Target, an acyl carrier protein from Micromonosporaceae: MSTDELLALIAAGIADVTGRPAPALTVDADLAALGLDSLQALELVAWAEERLRVRVPDEELATIRSIGDLSGVLAARLPAGTP

Starting antibody Fv: VH: QVQLPESGPRLVKPSETLSLTCSVSGESISSGNKIWTWIRQHPGKGLEWIGNILSSGRAIYSPSLKTRLTISIDTSKNQFYLRLNSATAADTAVYYCARMIRVEVDGIERLHGMDVWGQGTTVTVSS VL: DIVMTQSPLSLPVTPGEPASISCRSSQSYHKSDGNSHVDWYLQKPGQSPQLLIYLVSNRASGVPDRFSGSGSGTYFTLKISRVEAEDVGVYYCMQLPIALITFGQGTKVEIK

Modelled complex:
């Protein structure tokens, strides 16, 4: 899965958990600046985990602040050959 | 009006599984605007967070307990559960369930603290 | 891991006097949502904990206005402008990063 595909997935997740279309995403954008609180951020992670069939370790959830942090922890759990 | 009574065996033998139920009344557990929480308090000690569960079934566990811990939810029964395997005397505590809910602050929706707590149930792990 | 350190751990008070409890986070952990998610709870003797203050400074429903919260970064304070006998109990601060919850050790408030 490419970086662009992963960002598109995250944008879809933001729309699902907030009920609003996601703005254009950049890797340095903070989830809080996009309007997500801690519950919505956790819901977004759970939403992505289900679709990617991965599990982010719970201790790593607290490191997530930006779109880049989120995409990084998800990508690290994807099968070998993922960029 | 919302109530969160805890229930389950009050005496657990060492090495057995500690199992508790939180029954939610006065609202639906399936709403997506809440987190359901387990907390415990050892005799004479402070509060210790055990874990959370979303209505979707995604659980988050305290690092100190995660290898023994399962939290689950049954939306059809309006209940969520705590299962702690391989109990020891160190697991003796009062166990609480609690609700965290989303509220609006300054026009922004934000997570509220644990605004509803159960009355707590004492579990003793002893031979 | 974040450690929440409360000070003092024991606070003897005289009714009518002000009281102050501080809570310090061991590190800045909270950039994921851009907000400080610090709550204060009171556990009165023999009772379940109850929420006093959420999101640093907002009073929960039914909480008297003598209770106020403040702080930012790693340092947070709960103040009681005039302590009443019913305010005795153990006060806990709590921090909520995206997923993990950490309570302070508690501050026992009791009448001198």
């Amino acid at each position: 899965m490419s970086t662009d595909e992963l960002l598109a997935l995250i944008a879809a997740g933001i729309a699902d958990v907030t009920g609003r279309p996601a703005p254009a995403l950049t890797v340095d954008a903070d989830l809080a600046a996009l309007g997500l609180d801690s519950l919505q951020a956790l819901e977004l992670v759970a939403w992505a985990e289900e679709r990617l069939r991965v599990r982010v370790p719970d201790e790593e959830l607290a490191t997530i602040r930006s779109i880049g942090d989120l995409s990084g922890v998800l990508a690290a759990r994807l099968p070998a050959g993922t960029p | 009006q919302v109530q969160l009574p805890e229930s389950g065996p009050r005496l657990v033998k060492p090495s057995e599984t500690l199992s508790l139920t939180c029954s939610v009344s006065g609202e639906s557990i399936s709403s997506g605007n809440k987190i359901w929480t387990w907390i415990r308090q050892h005799p004479g000690k402070g509060l210790e967070w055990i874990g959370n569960i979303l209505s979707s079934g995604r659980a988050i566990y305290s690092p100190s307990l995660k290898t023994r811990l399962t939290i689950s939810i049954d939306t059809s029964k309006n209940q969520f559960y705590l299962r702690l395997n391989s109990a020891t005397a160190a697991d003796t505590a009062v166990y609480y369930c609690a609700r965290m809910i989303r509220v609006e602050v300054d026009g922004i929706e934000r997570l509220h603290g644990m605004d509803v707590w159960g009355q707590g149930t004492t579990v003793t792990v002893s031979s | 891991d974040i450690v929440m350190t409360q000070s003092p751990l024991s606070l003897p008070v005289t009714p009518g006097e002000p009281a102050s409890i501080s809570c310090r986070s061991s590190q800045s952990y909270h950039k994921s949502d851009g907000n400080s998610h610090v709550d204060w709870y009171l556990q009165k003797p023999g009772q379940s904990p109850q929420l006093l203050i959420y999101l640093v400074s907002n009073r929960a429903s039914g909480v008297p206005d003598r209770f106020s919260g403040s702080g930012s970064g790693t340092y947070f304070t709960l103040k009681i402008s005039r302590v009443e006998a019913e305010d005795v109990g153990v006060y806990y601060c709590m921090q909520l990063p995206i997923a993990l919850i950490t309570f302070g050790q508690g501050t026992k408030v009791e009448i001198k």

The site spans a helical stretch from Ser38 to Glu49, a second from Asp58 to Ala62, and neighbouring loop residues such as Asp37, Arg55 and Arg65. Binder residues carry H: or L: for the heavy or light chain, numbered sequentially along each; target residues have no prefix. Each round edits the template, the best design so far. All structures, and all verdicts on whether binding rises, falls or holds, are computed rather than measured.

Round 1. Would L:S28A help or hurt the interaction with the target?

Prediction: Neither, really. This CDR-L1 position makes no lasting contact as serine or alanine, so the hydroxyl appears dispensable. The template stays as it is.

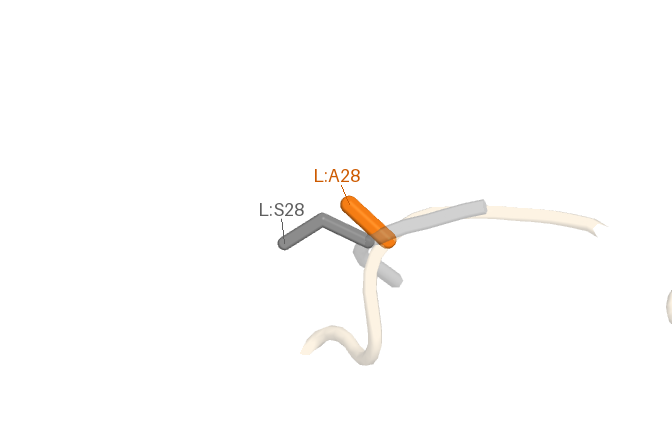
L:S28A has no target residue near enough to draw; in close-ups, old side chains are gray, new ones orange and target residues blue. These views use one predicted model apiece and draw its polar contacts as dashes; the text counts only contacts that most of the models share.

Round 2. Would ordering L:D33N, L:N35G and L:L96R together give me a better binder than I have now?

Prediction: Yes, a better binder. Neither CDR-L1 position holds a contact before or after, and in CDR-L3, L:Leu96 grazes Ser38 while the arginine has no regular partner. The contacts do not explain the gain, though a more positive binder may suit this acidic target. All three edits enter the template.

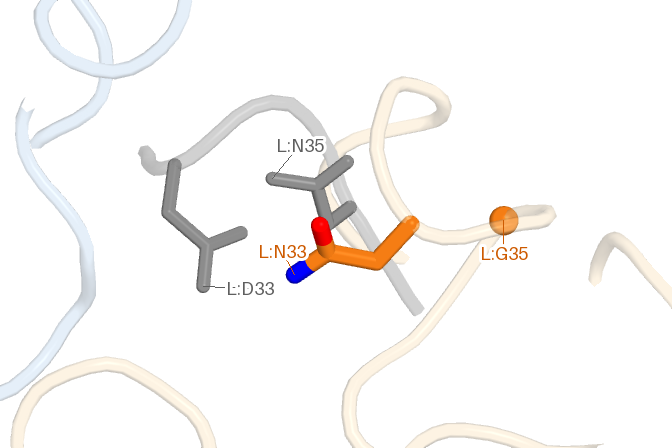
L:D33N and L:N35G, with the old binder overlaid on the new pose and no target residue in range.

Round 3. How do H:G32D, H:I60F and L:P97I affect recognition of the target?

Prediction: Recognition suffers. H:Gly32 brushes Leu39 and Glu43, whereas the aspartate brushes only Glu43, a fellow acid. In CDR-H2, phenylalanine trades the isoleucine's contact with Asp58 for Leu42 and Leu61. L:Ile97 loses the proline's slight touch on Ala62, and neighbouring L:Ile98 lets go of it too. H:Arg102 also switches its salt bridge from Asp37 to Glu43. No single edit can be blamed, and none is kept.

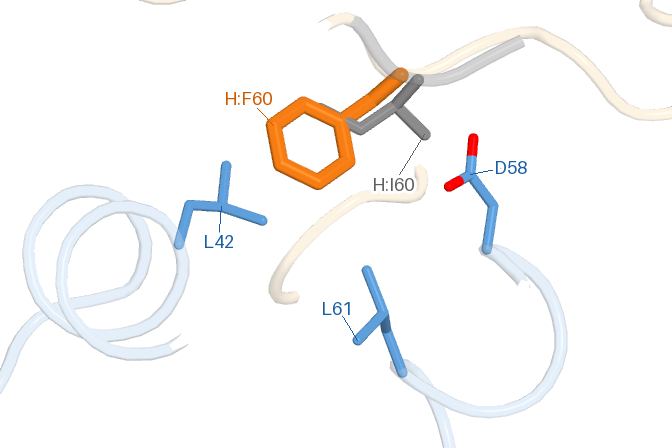
H:I60F with Leu42, Asp58 and Leu61.

Round 4. I need a binder at least as good as the template. Does H:R58L clear that bar?

Prediction: No, it falls far short. H:Arg58 in CDR-H2 forms salt bridges with Glu49 and Asp58, hydrogen-bonds to the Val56 backbone, and lies against Ala46 and Arg55 despite the latter's like charge. Leucine offers neither charge nor side-chain hydrogen bonds, and the variant cannot be placed reliably on the target. The arginine, apparently an anchor, stays.

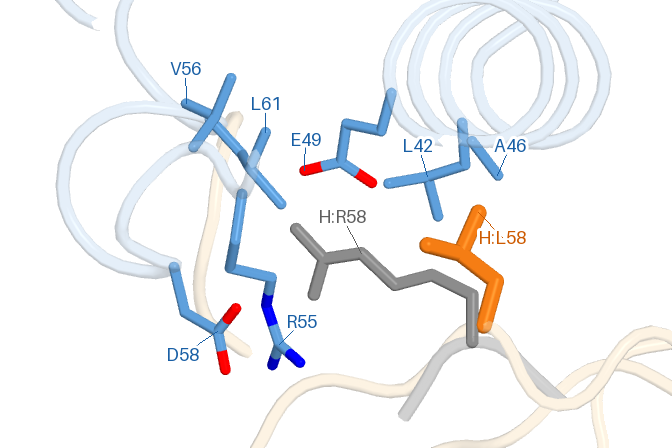
H:R58L overlaid on the earlier design's pose, with Glu49, Arg55, Val56 and Asp58 among the residues drawn.

Round 5. Would combining H:L54W, H:A59M and H:R102Y help or hurt?

Prediction: Hurt, badly. The antibody adopts a different pose. H:Leu54 rests on Leu42 and Glu43, but tryptophan lies on Glu43, Ala46 and Glu50. The backbone hydrogen bond from H:Ala59 to Arg55 disappears, and the methionine only skims Leu42. Tyrosine abandons H:Arg102's place on Asp37, Leu39 and Gln40 for Asp16, Trp47 and Arg51. The added bulk may not fit the original pose, but the edits cannot be separated. All are dropped.

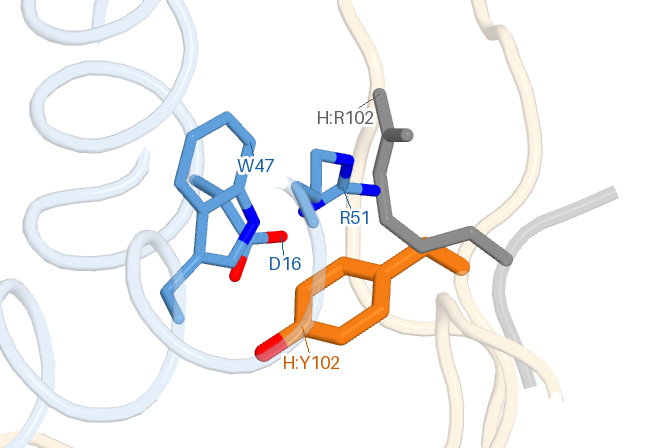
H:R102Y with Asp16, Trp47 and Arg51, the old binder overlaid on the new pose.

Round 6. Would ordering H:R58T get me a better binder?

Prediction: No, a much worse one. Again no trustworthy pose emerges. Threonine is polar but short and neutral, so it cannot bridge Glu49 and Asp58. Taken with leucine, this suggests that the position needs arginine's reach and positive charge. The template is unchanged.

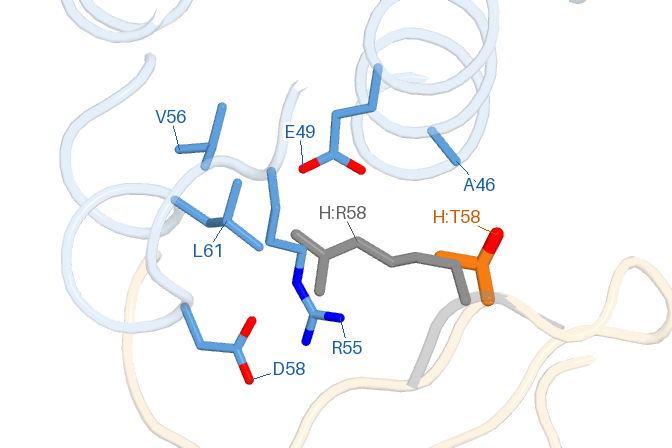
H:R58T overlaid on the earlier design's pose, near Glu49, Arg55, Val56 and Asp58.

Round 7. What does L:I98M do to recognition of the target?

Prediction: Recognition improves. Both side chains sit in the hydrophobic patch formed by Ala41, Leu42, Leu61 and Ala62, so the visible changes are nearby. H:Ile60 gains Leu61, and L:Leu100 settles on Leu61 and Ala62 as L:Ala99 leaves Leu61. Flexible, unbranched methionine plausibly lets its neighbours fit more snugly. The edit joins the template.

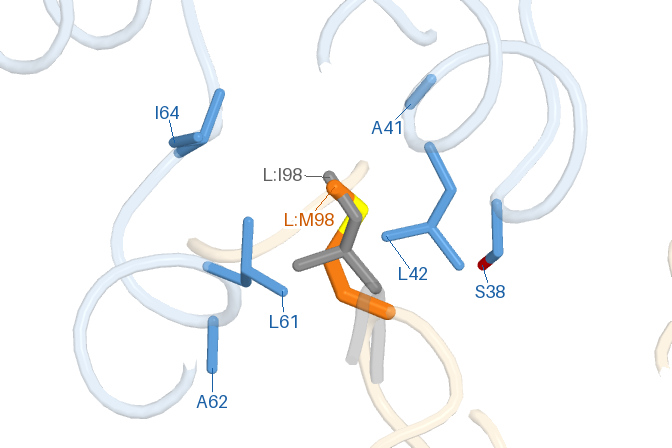
L:I98M with Ala41, Leu42, Leu61 and Ala62, plus Ser38 and Ile64.

Round 8. Is a variant with H:I35L, H:R102S, H:E104Q and L:N33Q at least as good as the template?

Prediction: Yes, and it surpasses it. Leucine keeps H:Ile35's nonpolar contact with Leu39. In CDR-H3, H:Arg102 covers Asp37, Leu39 and Gln40, with a salt bridge to the first and a hydrogen bond to the last; serine makes just a hydrogen bond to Asp37. H:E104Q removes a charge that has no partner, and L:Gln33 reaches Arg65, which the shorter asparagine does not. H:Glu109 also comes close to Asp37. Credit belongs to the set, which shows that the arginine is replaceable here. All four edits carry forward.

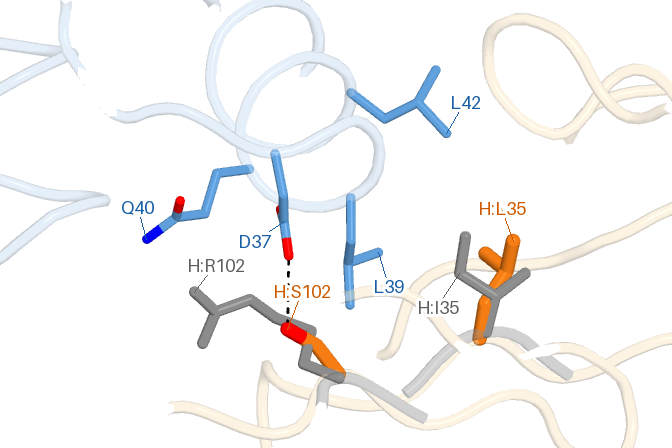
H:R102S and H:I35L with Asp37, Leu39, Gln40 and Leu42.

Round 9. Would H:S102E help or hurt the interaction?

Prediction: Hurt. Glutamate lies against Leu39 and gives up serine's hydrogen bond to Asp37. Arginine and serine can both donate to that carboxylate, whereas glutamate cannot and probably repels it. Serine remains in the template.

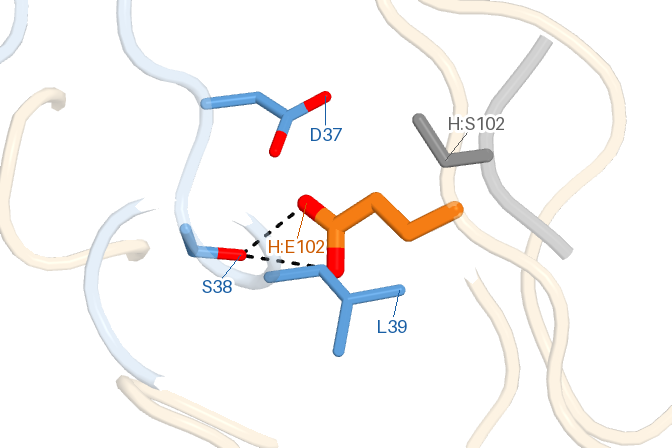
H:S102E with Asp37, Ser38 and Leu39.

Round 10. If I order L:L100D, do I get a better binder?

Prediction: No, a worse one. L:Leu100 in CDR-L3 covers Leu61 and Ala62, while aspartate makes no lasting contact. H:Ile60 also loses Leu61 and L:Met98 loses Ala62, although L:Ala99 regains Leu61. A short, charged side chain seems to loosen the whole hydrophobic cluster, so leucine is retained.

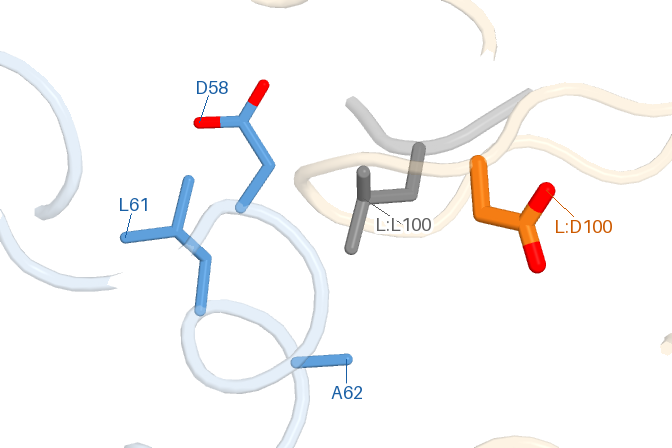
L:L100D with Asp58, Leu61 and Ala62.

Round 11. Could you help me understand the effect of H:E109Y on recognition?

Prediction: Recognition looks essentially the same. H:Glu109 in CDR-H3 rests on Ser38 and hydrogen-bonds to its side chain and backbone, but sits near the like-charged Asp37. Tyrosine instead lies on Asp37 and Gln40, and its backbone hydrogen-bonds to that of Gly35. One set of contacts seems to be worth about as much as the other. The template keeps glutamate.

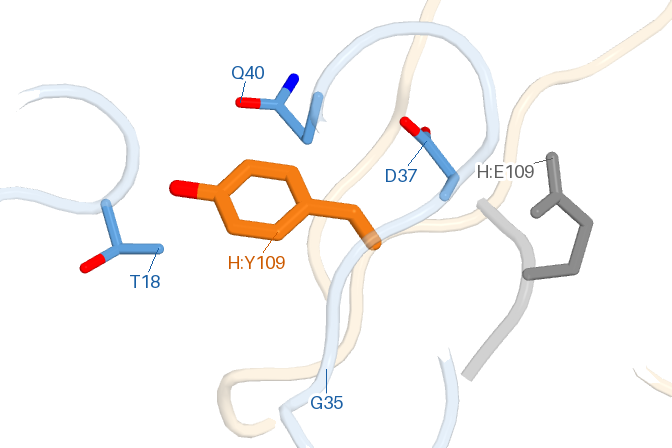
H:E109Y with Thr18, Gly35, Asp37 and Gln40, the old binder overlaid on the new pose.

Round 12. Does H:I60R at least match the template?

Prediction: No, it falls well below. H:Ile60 touches Leu42, Asp58 and Leu61. Arginine keeps only Leu42 and forms no salt bridge with Asp58, while L:Leu100 slips off Ala62. Despite the acid nearby, this spot appears to need compact, nonpolar packing. The edit is discarded.

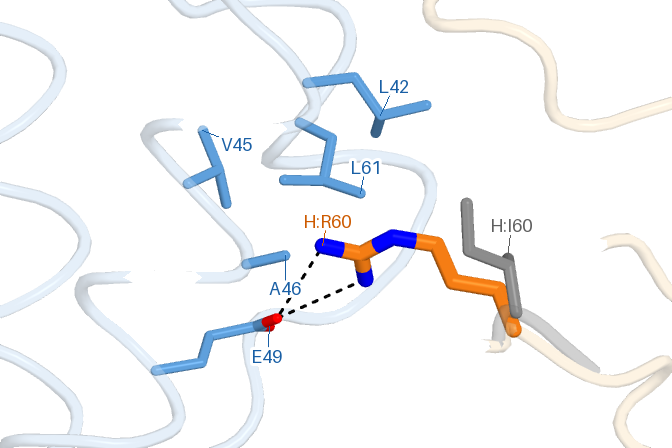
H:I60R with Leu42, Val45, Ala46, Glu49 and Leu61, the old binder overlaid on the new pose.

Round 13. Would H:E109K help or hurt?

Prediction: Neither, really. Lysine removes the like-charge pairing and leans on Asp37, but it forms no salt bridge and forfeits the hydrogen bonds to Ser38. L:Leu100 also loses Ala62. With acidic, aromatic and basic residues faring alike, the position looks tolerant. The template stands.

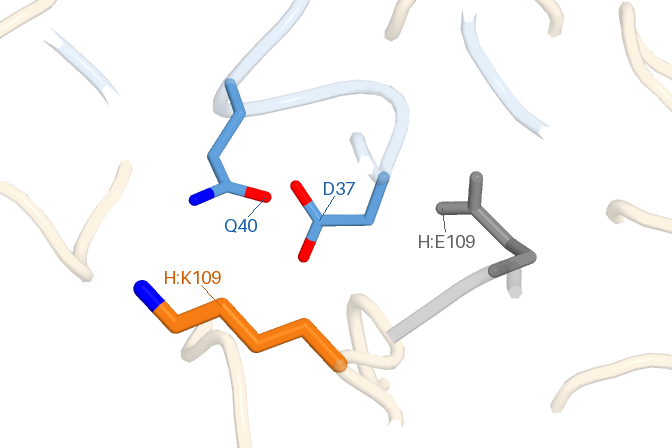
H:E109K with Asp37 and Gln40, the old binder overlaid on the new pose.

Round 14. Would ordering H:G32S, H:I60P and H:L111E together buy me a better binder?

Prediction: No, a worse binder. Serine loses H:Gly32's faint contacts with Leu39 and Glu43, and proline keeps only Leu42 of H:Ile60's partners. H:Leu111 lies on Leu39, whereas glutamate hydrogen-bonds to Ser38 and presses its charge against Asp37. Lost nonpolar packing may outweigh the new hydrogen bonds, though no edit is isolated. None is adopted.

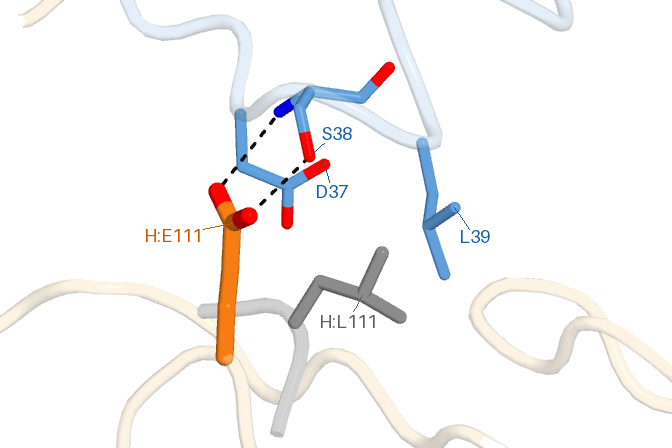
H:L111E with Asp37, Ser38 and Leu39.

Round 15. How does recognition change with H:G32A, H:L54F, H:E109Y and L:L100R?

Prediction: Recognition suffers severely. The pose shifts. Alanine loses the glycine's light contacts, phenylalanine adds Leu39 to H:Leu54's partners, and tyrosine exchanges the bonds to Ser38 for contact with Asp37. L:Arg100 keeps Leu61, loses Ala62, and engages Glu49, Asp58 and the Val56 backbone, just as H:Arg58 does in the template. H:Arg58 leaves Glu49 and Arg55 and picks up Asp16 and Glu43.

The new arginine may be displacing the anchor, although the other edits could contribute. H:E109Y, neutral alone, is an unlikely cause. The template is retained.

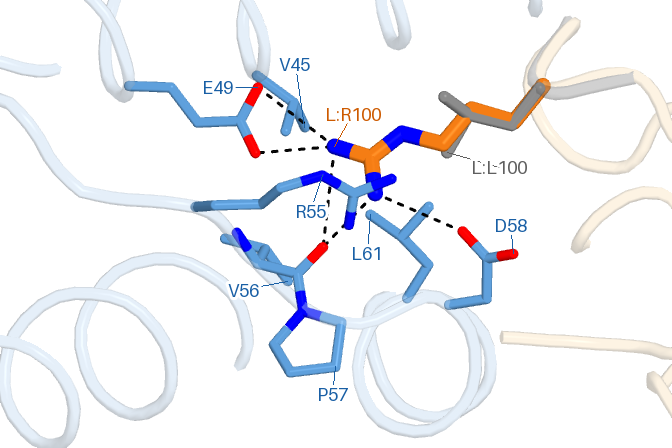
L:L100R near Glu49, Arg55, Val56, Asp58 and Leu61, the old binder overlaid on the new pose.

Round 16. Does H:R58L, made on the current template, give a binder at least as good?

Prediction: No, it misses by a wide margin. As in round 4, removing the salt bridges to Glu49 and Asp58 and the hydrogen bond to Val56 leaves no dependable pose. The edits adopted since then do not appear to compensate, and arginine stays.

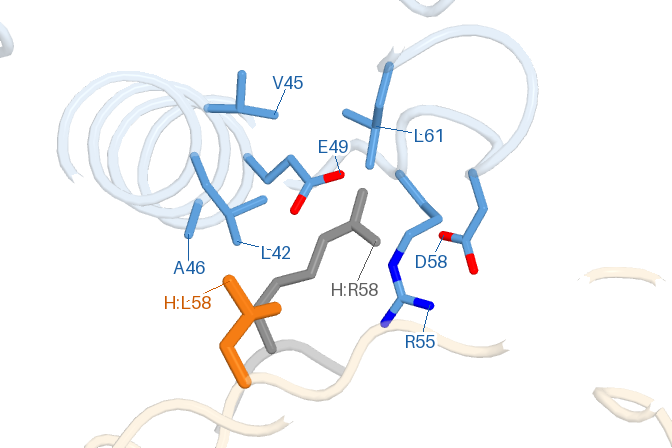
H:R58L with Leu42, Ala46, Glu49, Arg55 and Asp58 among the residues drawn.

The best design overall is the template from round 8: VH: QVQLPESGPRLVKPSETLSLTCSVSGESISSGNKLWTWIRQHPGKGLEWIGNILSSGRAIYSPSLKTRLTISIDTSKNQFYLRLNSATAADTAVYYCARMISVQVDGIERLHGMDVWGQGTTVTVSS VL: DIVMTQSPLSLPVTPGEPASISCRSSQSYHKSQGGSHVDWYLQKPGQSPQLLIYLVSNRASGVPDRFSGSGSGTYFTLKISRVEAEDVGVYYCMQRPMALITFGQGTKVEIK

It carries H:I35L, H:R102S, H:E104Q, L:D33Q, L:N35G, L:L96R and L:I98M. It is predicted to bind far better than the starting antibody, and its interface is modelled with confidence.

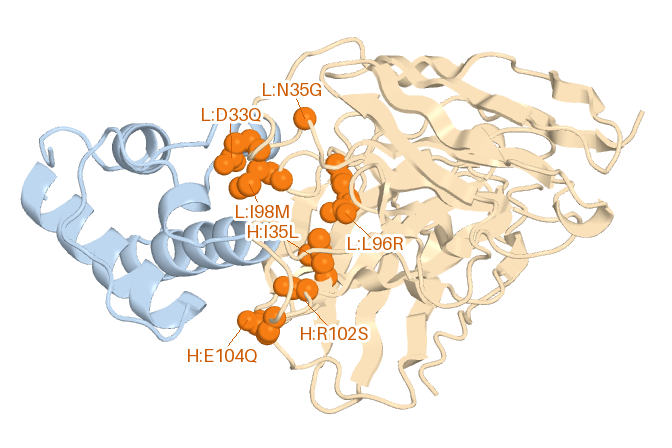
The final complex, with the target in pale blue, the binder in pale orange and side chains that differ from the start as orange spheres.

What does this target want from a binder? Above all, the predictions favor arginine at H:58, bridging Glu49 and Asp58 and bonding to the Val56 backbone. Beside it, the backbones of H:Ala59 and H:Tyr61 bond to Arg55 and Asp58, and H:Lys66 pairs with Glu59.

They also favor medium-sized nonpolar side chains over the hydrophobic surface. H:Ile60, L:Met98 and L:Leu100 share the patch of Ala41, Leu42, Leu61 and Ala62, with methionine preferred to isoleucine at L:98. H:Leu54 adds cover on Leu42, and H:Leu35 and H:Leu111 lie on Leu39. Asp37 is suited by donors such as H:Ser102 and H:Arg110, though the latter is untested by editing. H:109 and L:28 appear to leave room for variation.

The predictions argue against replacing H:Arg58, putting arginine at H:60, or placing an acid at H:102 or L:100. Aromatics at H:54, glutamate at H:111 and arginine at L:100 are suspect too, but appear only alongside other edits.